The starting design was an antibody Fv, a heavy variable domain (HC) paired with a light one (LC), set against the Bacteriophage T5 Orf172 DNA-binding domain-containing protein from Marseillevirus. HC lay mostly along the loop near the target's C-terminus, while LC covered a helix and the neighboring strands. Everything below, the structures as well as the direction of each change in binding, was computed, and no measurement has confirmed any of it. Residues are numbered straight along each chain as shown, not by an antibody scheme.

Target: MGHVYLVSKPCFAENVVKVGKTESLVCRMRSYGKGATWYRICFTKDCHAKEKEIIKAFSKNFSLVEGNEYFSVSSVEEAIRIFDSTVTCTFTQEEDAPLF

Starting design: VH: DVKLQESGGGLVQPGGSLKLSCAASGFTFSSYSMSWVRQTPEKRLEWVAYITSSGSYTYYPDTVKGRFTISRDNAKNTLYLQMNSLKEDTAMYYCARFKRYPSGGSAMDVWGAGTTVTVSS VL: DIQMTQSPSSLSASLGGKVTITCKASQDIRFKLAWYQHKPGKGPRLLIHYALLLQPGIPSRFSGSGSGRDYSFSISNLEPEDIATYYCLQTYSKPTFGGGTKLEIK

Predicted complex (target, then binder):
């Protein structure tokens, strides 16, 4: 159980974004600091597997800049589109479940 | 594109009844939970009803529970609010689509322009 | 029910400036907070969901932050069209709104 996310910081070069995962969003937000821009956050049952799917999709479309998780993207809007197409395949609007 | 349009507002006496309608277009209405929200004369926003996509579950705050009934007709893409025993219910009433997000969060992402209900003798 | 305490209730700022509005929940709502802009004669407009995430078409000069019970919303580089009332909404439980913040620009 955790989240996958798409984020940038002021210290990144222009159009450089990071794909990441966390099991504690509060702790991860603290590590990035107040200057971070969070473009997407997606809840997932297996954030390790989902992050790998996103990184694979980003590698097909963008250049790695550093490590395995930082990408130089053609635009942030395109990175968001690729991210969304990867994470929404199991999401449903549903539901006839109780609100609470 | 995506649009919600409320109707049925008007002037009504205390103890009276009124039924609001909300016509939906531009999206698959039957896939979304829906809500009614009102803005009071004091400019506070108050959620007043929620209904699941098939209509199986409904929820209300205590202020209107037992007096208001939310319903929907998915074949007609229409949401309803039956309001009975009207009292301190003067407000602008909005119909809103309730969207779930991959984050695990939710929000009312599409709203109508509202219809006015005035309860006055 | 979860109470949302929004402050300030009103504020005035100059064009090109920055403002910050806060909402405090009566309990942890785990990022399940949205920010709305409301102008007379229109329905509320969703700006931010999940405390942090901008809706499509919303300029990046709008931002949200916070966690737990304490959340903030900021508008930088204020423009005339930002004159509106702003509300937070929690959706962790039965939806409840903050009291609103009326923004005026000088």

In this starting model, HC Tyr50, Tyr57 and Tyr59 in CDR-H2 lay against the target's loop from Asp96 to Phe100, and HC Thr52 and Ser54 hydrogen-bonded to its Asp96. In CDR-H3, HC Arg100 rested on the target's Phe91 and Glu95, while the backbones of HC Pro102 and Ser103 bonded to its Phe43 and His3. On the other side, LC Phe31 sat on the helix residues Leu25, Val26 and Met29, and LC Tyr50, Leu52 and Leu53 covered the greasy surface around the target's Trp38 and Ile41. This was the first reference.

Where HC S33R/LC L52V was made, the binder's affinity was predicted to climb, and this design became the reference. HC Ser33, in CDR-H1, had no lasting contact with the target; Arg33 formed a salt bridge with the target's Glu94. LC Val52, in CDR-L2, kept the contacts of the old leucine with the target's Met29 and Trp38. The likeliest reason is the new positive charge facing an acidic residue, though the two replacements were never separated.

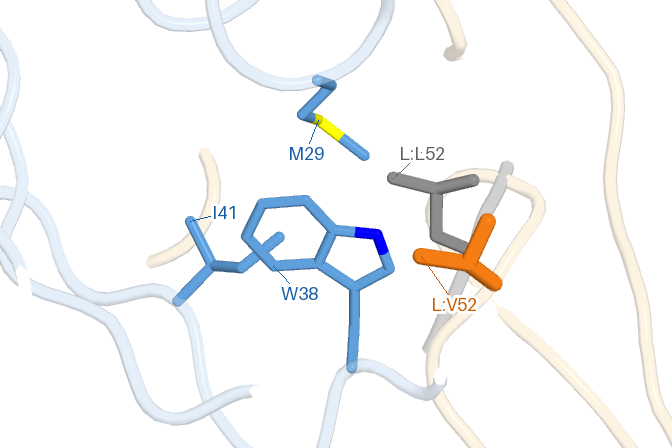
Close-up of LC L52V, with the old side chain in gray, the new one in orange and the target's Met29, Trp38 and Ile41 in blue. In every panel, a dashed line is a polar contact in that particular model; the text counts only contacts that most of the models share.

Against the target, HC T52K/HC Y101L was predicted to make for a better binder, and it became the reference in turn. HC Thr52, in CDR-H2, had only grazed the target's Asp96 and Ala97, and Lys52 came loosely near its Glu94. HC Leu101, in CDR-H3, touched the target's Phe91 as lightly as the tyrosine had. Nearby, HC Trp47 gained contact with the target's Phe100, but HC Ser54 lost its hydrogen bond to Asp96, and HC Tyr57 came away from Asp96 and Ala97. These contacts do not account for the gain.

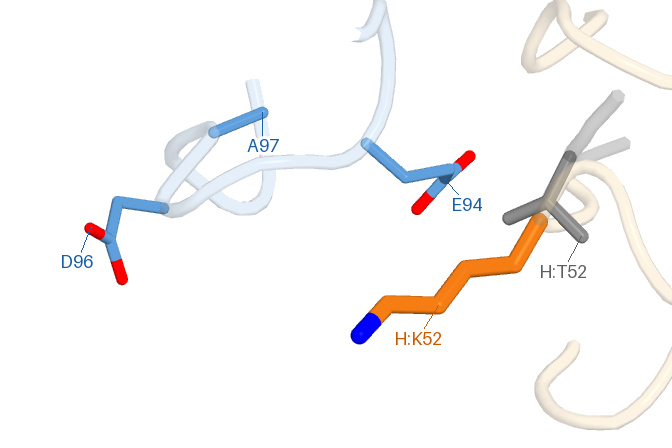
Close-up of HC T52K with the target's Glu94, Asp96 and Ala97.

The predicted affinity class for HC S31K was unaltered, so the reference stayed as it was. HC Ser31, in CDR-H1, had lightly touched the target's Gln93 and Glu94. With lysine there, the backbones of HC residue 31 and the target's Glu94 were hydrogen-bonded. Such a bond does not use the lysine's charge, which may be why the replacement brought no predicted benefit.

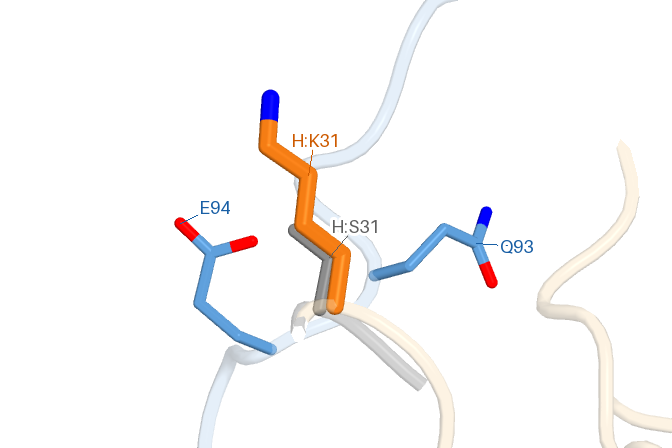
Close-up of HC S31K with the target's Gln93 and Glu94.

Where HC S103R/LC P95G was made, the binder's affinity was predicted to slip badly, and the reference was kept. The backbone of HC Ser103, in CDR-H3, had bonded to the target's His3 and to the backbone of its Ile41. Arg103 held neither bond and only brushed Glu94, as the whole binder settled differently on the target. LC Pro95, in CDR-L3, had lain against the target's Phe100, and glycine had little left to offer that ring. A long, charged side chain probably suited the small serine's place poorly, but the glycine may have contributed.

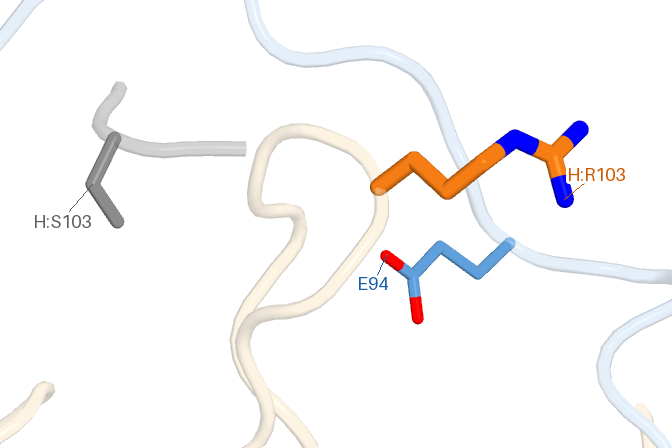
Close-up of HC S103R with the target's Glu94, the old binder laid onto the new pose.

Against the target, HC R33G/LC L53M was predicted to make for a worse binder, and the reference did not change. HC Arg33 had by now only loose contacts, with the target's Gln93, Glu94, Ala97 and Leu99; Gly33 had none that lasted. LC Met53, in CDR-L2, still covered the target's Trp38, Arg40 and Ile41, as leucine had. HC Tyr50 also lost its contact with Leu99. Losing the arginine's positive charge beside an acidic loop is a plausible cause, but the pair was tested together.

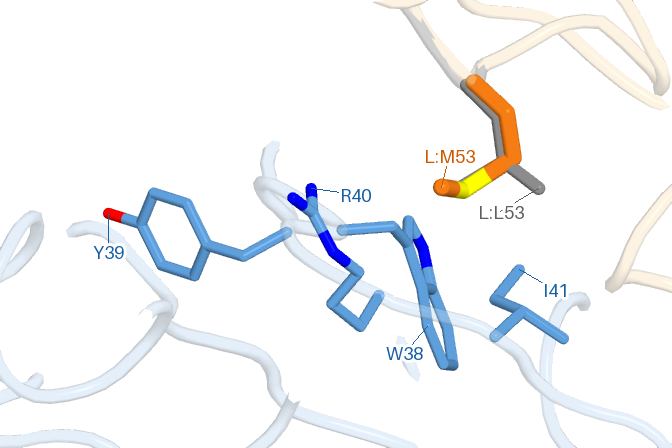
Close-up of LC L53M with the target's Trp38, Tyr39, Arg40 and Ile41.

The predicted affinity class for HC R100H/LC L53Y was severely compromised, and the reference stood. In the reference, HC Arg100, in CDR-H3, lay against the target's Phe91 and Asp96, and its backbone bonded to Gln93. LC Leu53 covered Trp38, Arg40 and Ile41. The model of the new design was too uncertain to say what either His100 or Tyr53 touched. Histidine is shorter than arginine and carries less positive charge, which may have mattered next to Asp96, but the effect cannot be assigned to one replacement.

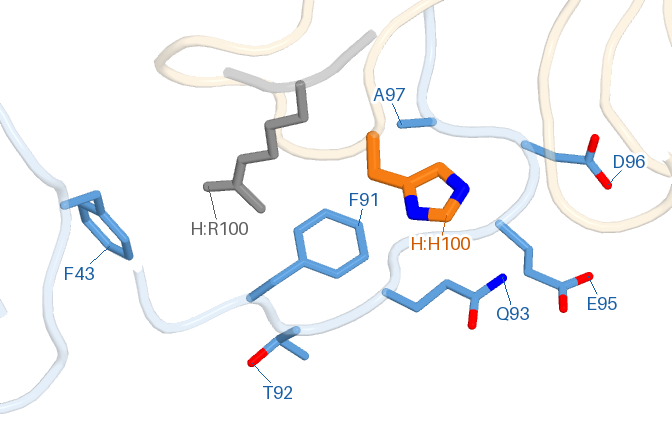
Close-up of HC R100H with the target's Phe43, Phe91, Thr92, Gln93, Glu95, Asp96 and Ala97.

Where LC S93M was made, the binder's affinity was predicted to be preserved, and the reference remained. LC Ser93, in CDR-L3, had only skimmed the target's Phe100, and Met93 did the same. Elsewhere, HC Arg100 picked up contact with the target's Gln93, and LC Arg30 no longer crowded the target's own Arg30. The position probably lay too far to the side for a larger, greasier side chain to count.

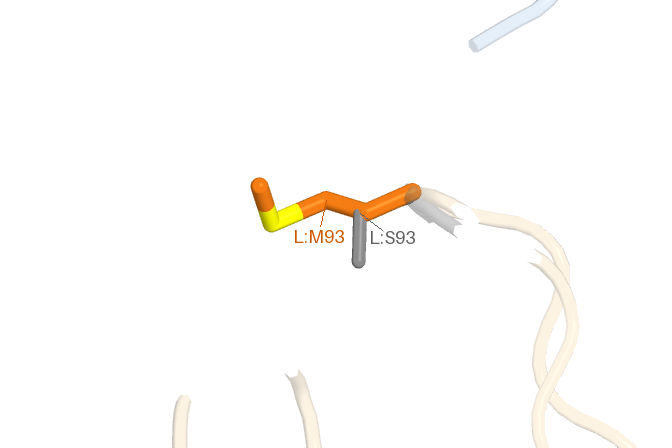
Close-up of LC S93M, where no target residue is close enough to be drawn.

Against the target, HC K99W/HC R100Q was predicted to make for a far worse binder, and the reference was retained. HC Lys99, in CDR-H3, had barely reached the target's Gln93, whereas Trp99 lay on its Phe91. Gln100 kept contact with Phe91 but lost Asp96 and the backbone bond to Gln93. HC Trp47 also left the target's Phe100, and the backbone bond between HC Ser103 and Ile41 was gone. The added aromatic contact evidently did not compensate in the prediction; glutamine's lack of charge beside Asp96 may be part of the reason.

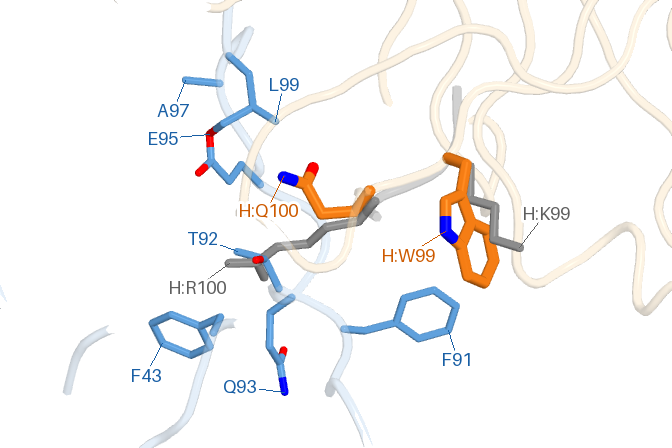
Close-up of HC K99W/HC R100Q with the target's Phe43, Phe91, Thr92, Gln93, Glu95, Ala97 and Leu99.

The predicted affinity class for HC K52S/HC S103T was unaltered, and the reference held. Ser52 exchanged the lysine's loose approach to the target's Glu94 for a hydrogen bond to Asp96. Thr103 kept the backbone bond to His3 and lay against Ile41, although the backbone pairing with Ile41 was lost. Around them, HC Tyr50 gained a hydrogen bond to the backbone of Ala97, while HC Trp47 and LC Pro95 left Phe100. Threonine is only slightly larger than serine and also polar, so its acceptance at 103 is not surprising.

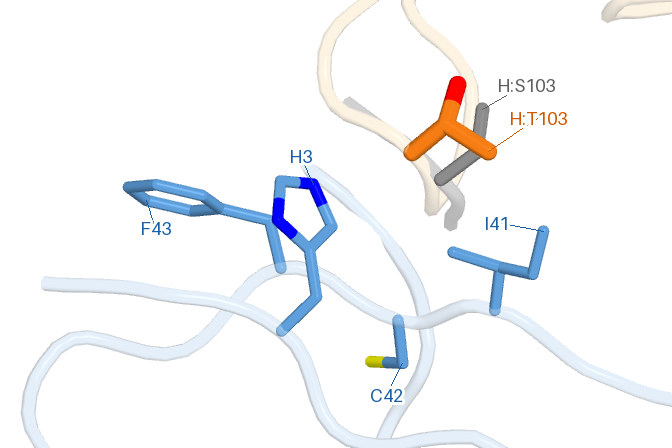
Close-up of HC S103T with the target's His3, Ile41, Cys42 and Phe43.

Where HC R33S/LC V52L was made, the binder's affinity was predicted to slip badly, and the reference was unchanged. This returned both positions to their starting residues. Ser33 hydrogen-bonded to the backbone of the target's Ala97, and LC Leu52 kept the contacts with Met29 and Trp38. HC Arg100, however, lost its backbone bond to Gln93, and LC Pro95 lost Phe100. As with glycine at HC 33, the missing positive charge is a reasonable suspect, but LC 52 changed too.

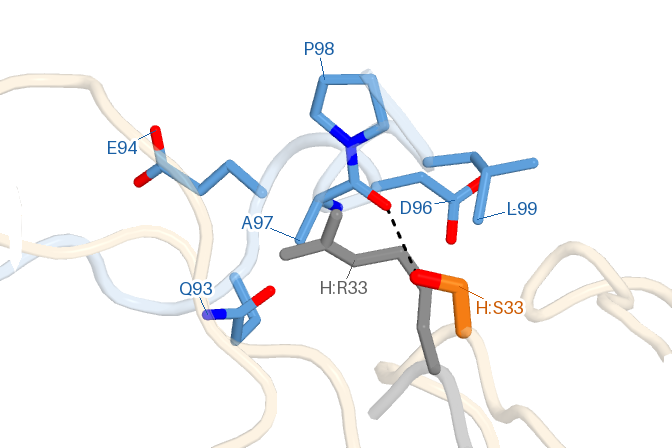
Close-up of HC R33S with the target's Gln93, Glu94, Asp96, Ala97, Pro98 and Leu99.

Against the target, HC S106P/LC P95D was predicted to make for a far worse binder, and the reference was kept. HC residue 106, in CDR-H3, had no lasting contact with the target as serine or as proline. LC Asp95 still lay against the target's Phe100, but HC Tyr32 lost Gln93, HC Tyr50 lost Leu99, and HC Arg100 lost its backbone bond to Gln93. An acidic side chain is probably a poorer partner than proline for an aromatic ring; the share of S106P is unknown.

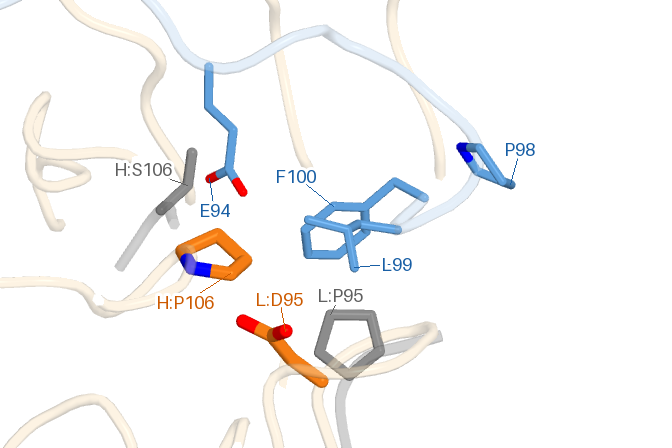
Close-up of HC S106P/LC P95D with the target's Glu94, Pro98, Leu99 and Phe100.

The predicted affinity class for HC S31G/HC K52R was unaltered, and the reference stayed put. Gly31 touched the target's Gln93 and Glu94 as lightly as serine had. Arg52 formed a salt bridge with Glu94, where Lys52 had only come near. The charge was already positive at HC 52, so arginine may have added little that was new.

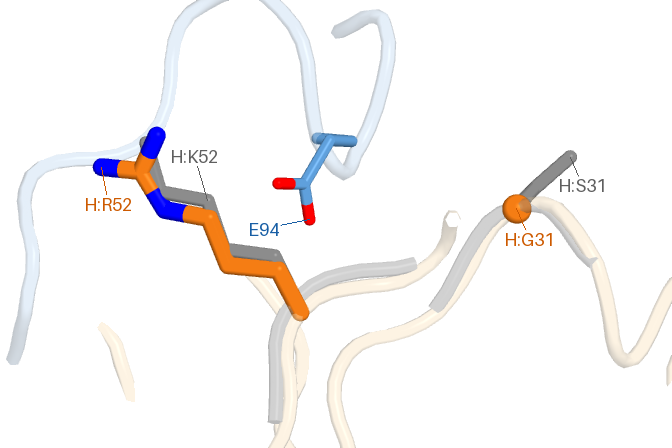
Close-up of HC S31G/HC K52R with the target's Glu94.

Where HC Y57S was made, the binder's affinity was predicted to climb, and this design became the reference. By this stage HC Tyr57, in CDR-H2, had no lasting contact with the target, and Ser57 had none either. The changes came elsewhere: HC Arg100 gained a hydrogen bond to the backbone of the target's Thr92 and contact with Gln93, while HC Trp47 and Tyr59 left Phe100. The replacement was made alone, so the predicted gain belongs to it. Its smaller side chain may have let the neighboring loops resettle, but the contacts do not prove that.

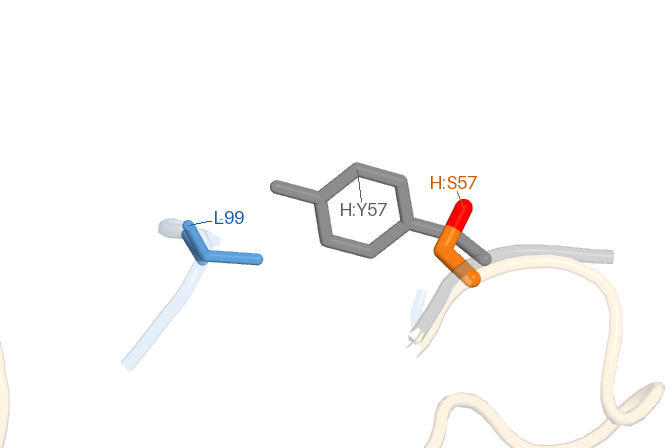
Close-up of HC Y57S with the target's Leu99.

Against the target, LC D28V/LC F31M was predicted to make for a far worse binder, and the reference was retained. LC Asp28, in CDR-L1, had formed a salt bridge with the target's Arg30, and Val28 had no lasting contact. LC Phe31 had covered Val26, Met29 and Arg30; Met31 kept only Met29. HC Arg100 also lost its new contacts with Thr92 and Gln93. Removing the negative charge opposite Arg30 is a likely contributor, alongside the loss of the aromatic ring.

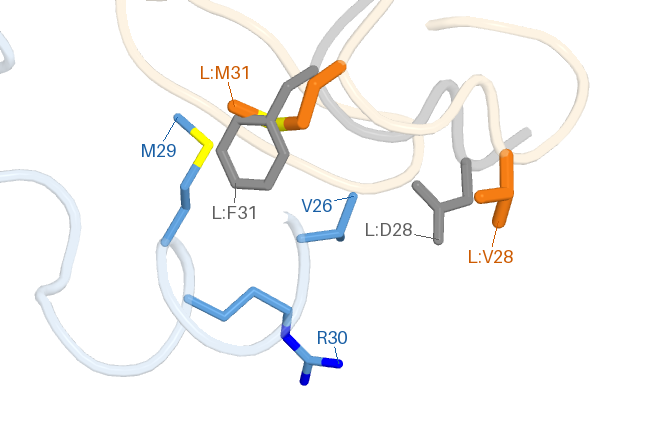
Close-up of LC D28V/LC F31M with the target's Val26, Met29 and Arg30.

The predicted affinity class for HC R33E/LC D28W was severely compromised, and the reference stood. HC Arg33 had come to hydrogen-bond to the backbones of the target's Gln93, Pro98 and Leu99 while lying against Glu94. Glu33 instead placed a negative charge beside that glutamate. LC Trp28 lay against the target's Arg30 but could not replace the aspartate's salt bridge, and the binder moved to a different placement. Unfavorable charge at both positions fits the result, without showing which mattered more.

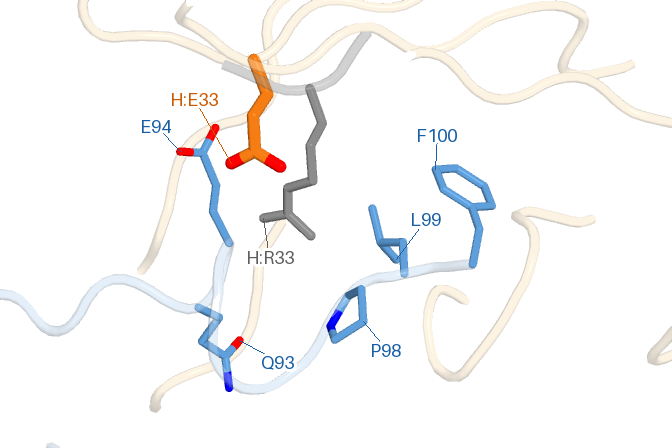
Close-up of HC R33E with the target's Gln93, Glu94, Pro98, Leu99 and Phe100.

The best design overall was therefore the one completed by HC Y57S, which also carried HC S33R, HC T52K, HC Y101L and LC L52V. It was predicted to bind far better than the starting design.

Best design: VH: DVKLQESGGGLVQPGGSLKLSCAASGFTFSSYRMSWVRQTPEKRLEWVAYIKSSGSSTYYPDTVKGRFTISRDNAKNTLYLQMNSLKEDTAMYYCARFKRLPSGGSAMDVWGAGTTVTVSS VL: DIQMTQSPSSLSASLGGKVTITCKASQDIRFKLAWYQHKPGKGPRLLIHYAVLLQPGIPSRFSGSGSGRDYSFSISNLEPEDIATYYCLQTYSKPTFGGGTKLEIK

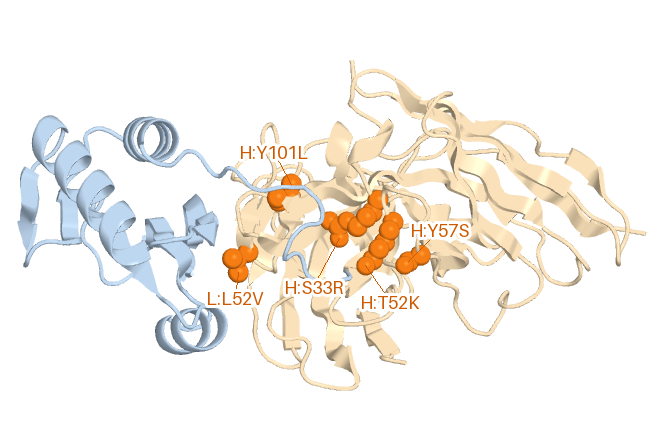
The whole final complex, with the target in pale blue, the binder in pale orange and the side chains that differ from the start as orange spheres.

What the predictions favor is a binder that matches this target's charges and keeps its greasy contacts. The acidic loop around the target's Glu94 to Asp96 appears to want positive charge from HC. Arginine is the favored choice at HC 33, where glycine, serine and glutamate all appeared in weaker predicted designs, and at HC 100, where histidine and glutamine did. Each of those came with a second replacement, so the evidence is suggestive. HC 52 is more forgiving: lysine, arginine and serine gave similar predictions in the combinations tried.

HC 103 favors a small polar residue whose backbone can bond to the target's edge near His3 and Ile41; threonine was tolerated, while arginine appeared in a far worse design. At HC 57, serine is favored over tyrosine, the clearest single-residue lesson here. On LC, the predictions favor aspartate at 28 to meet the target's Arg30, phenylalanine at 31 for the helix, and proline at 95 against Phe100, though no replacement at these three was tested alone. Valine or leucine at LC 52 and leucine or methionine at LC 53 made the same contacts, so their ranking remains open. HC 31 and LC 93 seem to matter little. The main things to avoid are a negative charge facing Glu94, the loss of the positive charge at HC 33 or HC 100, and the loss of the negative charge at LC 28.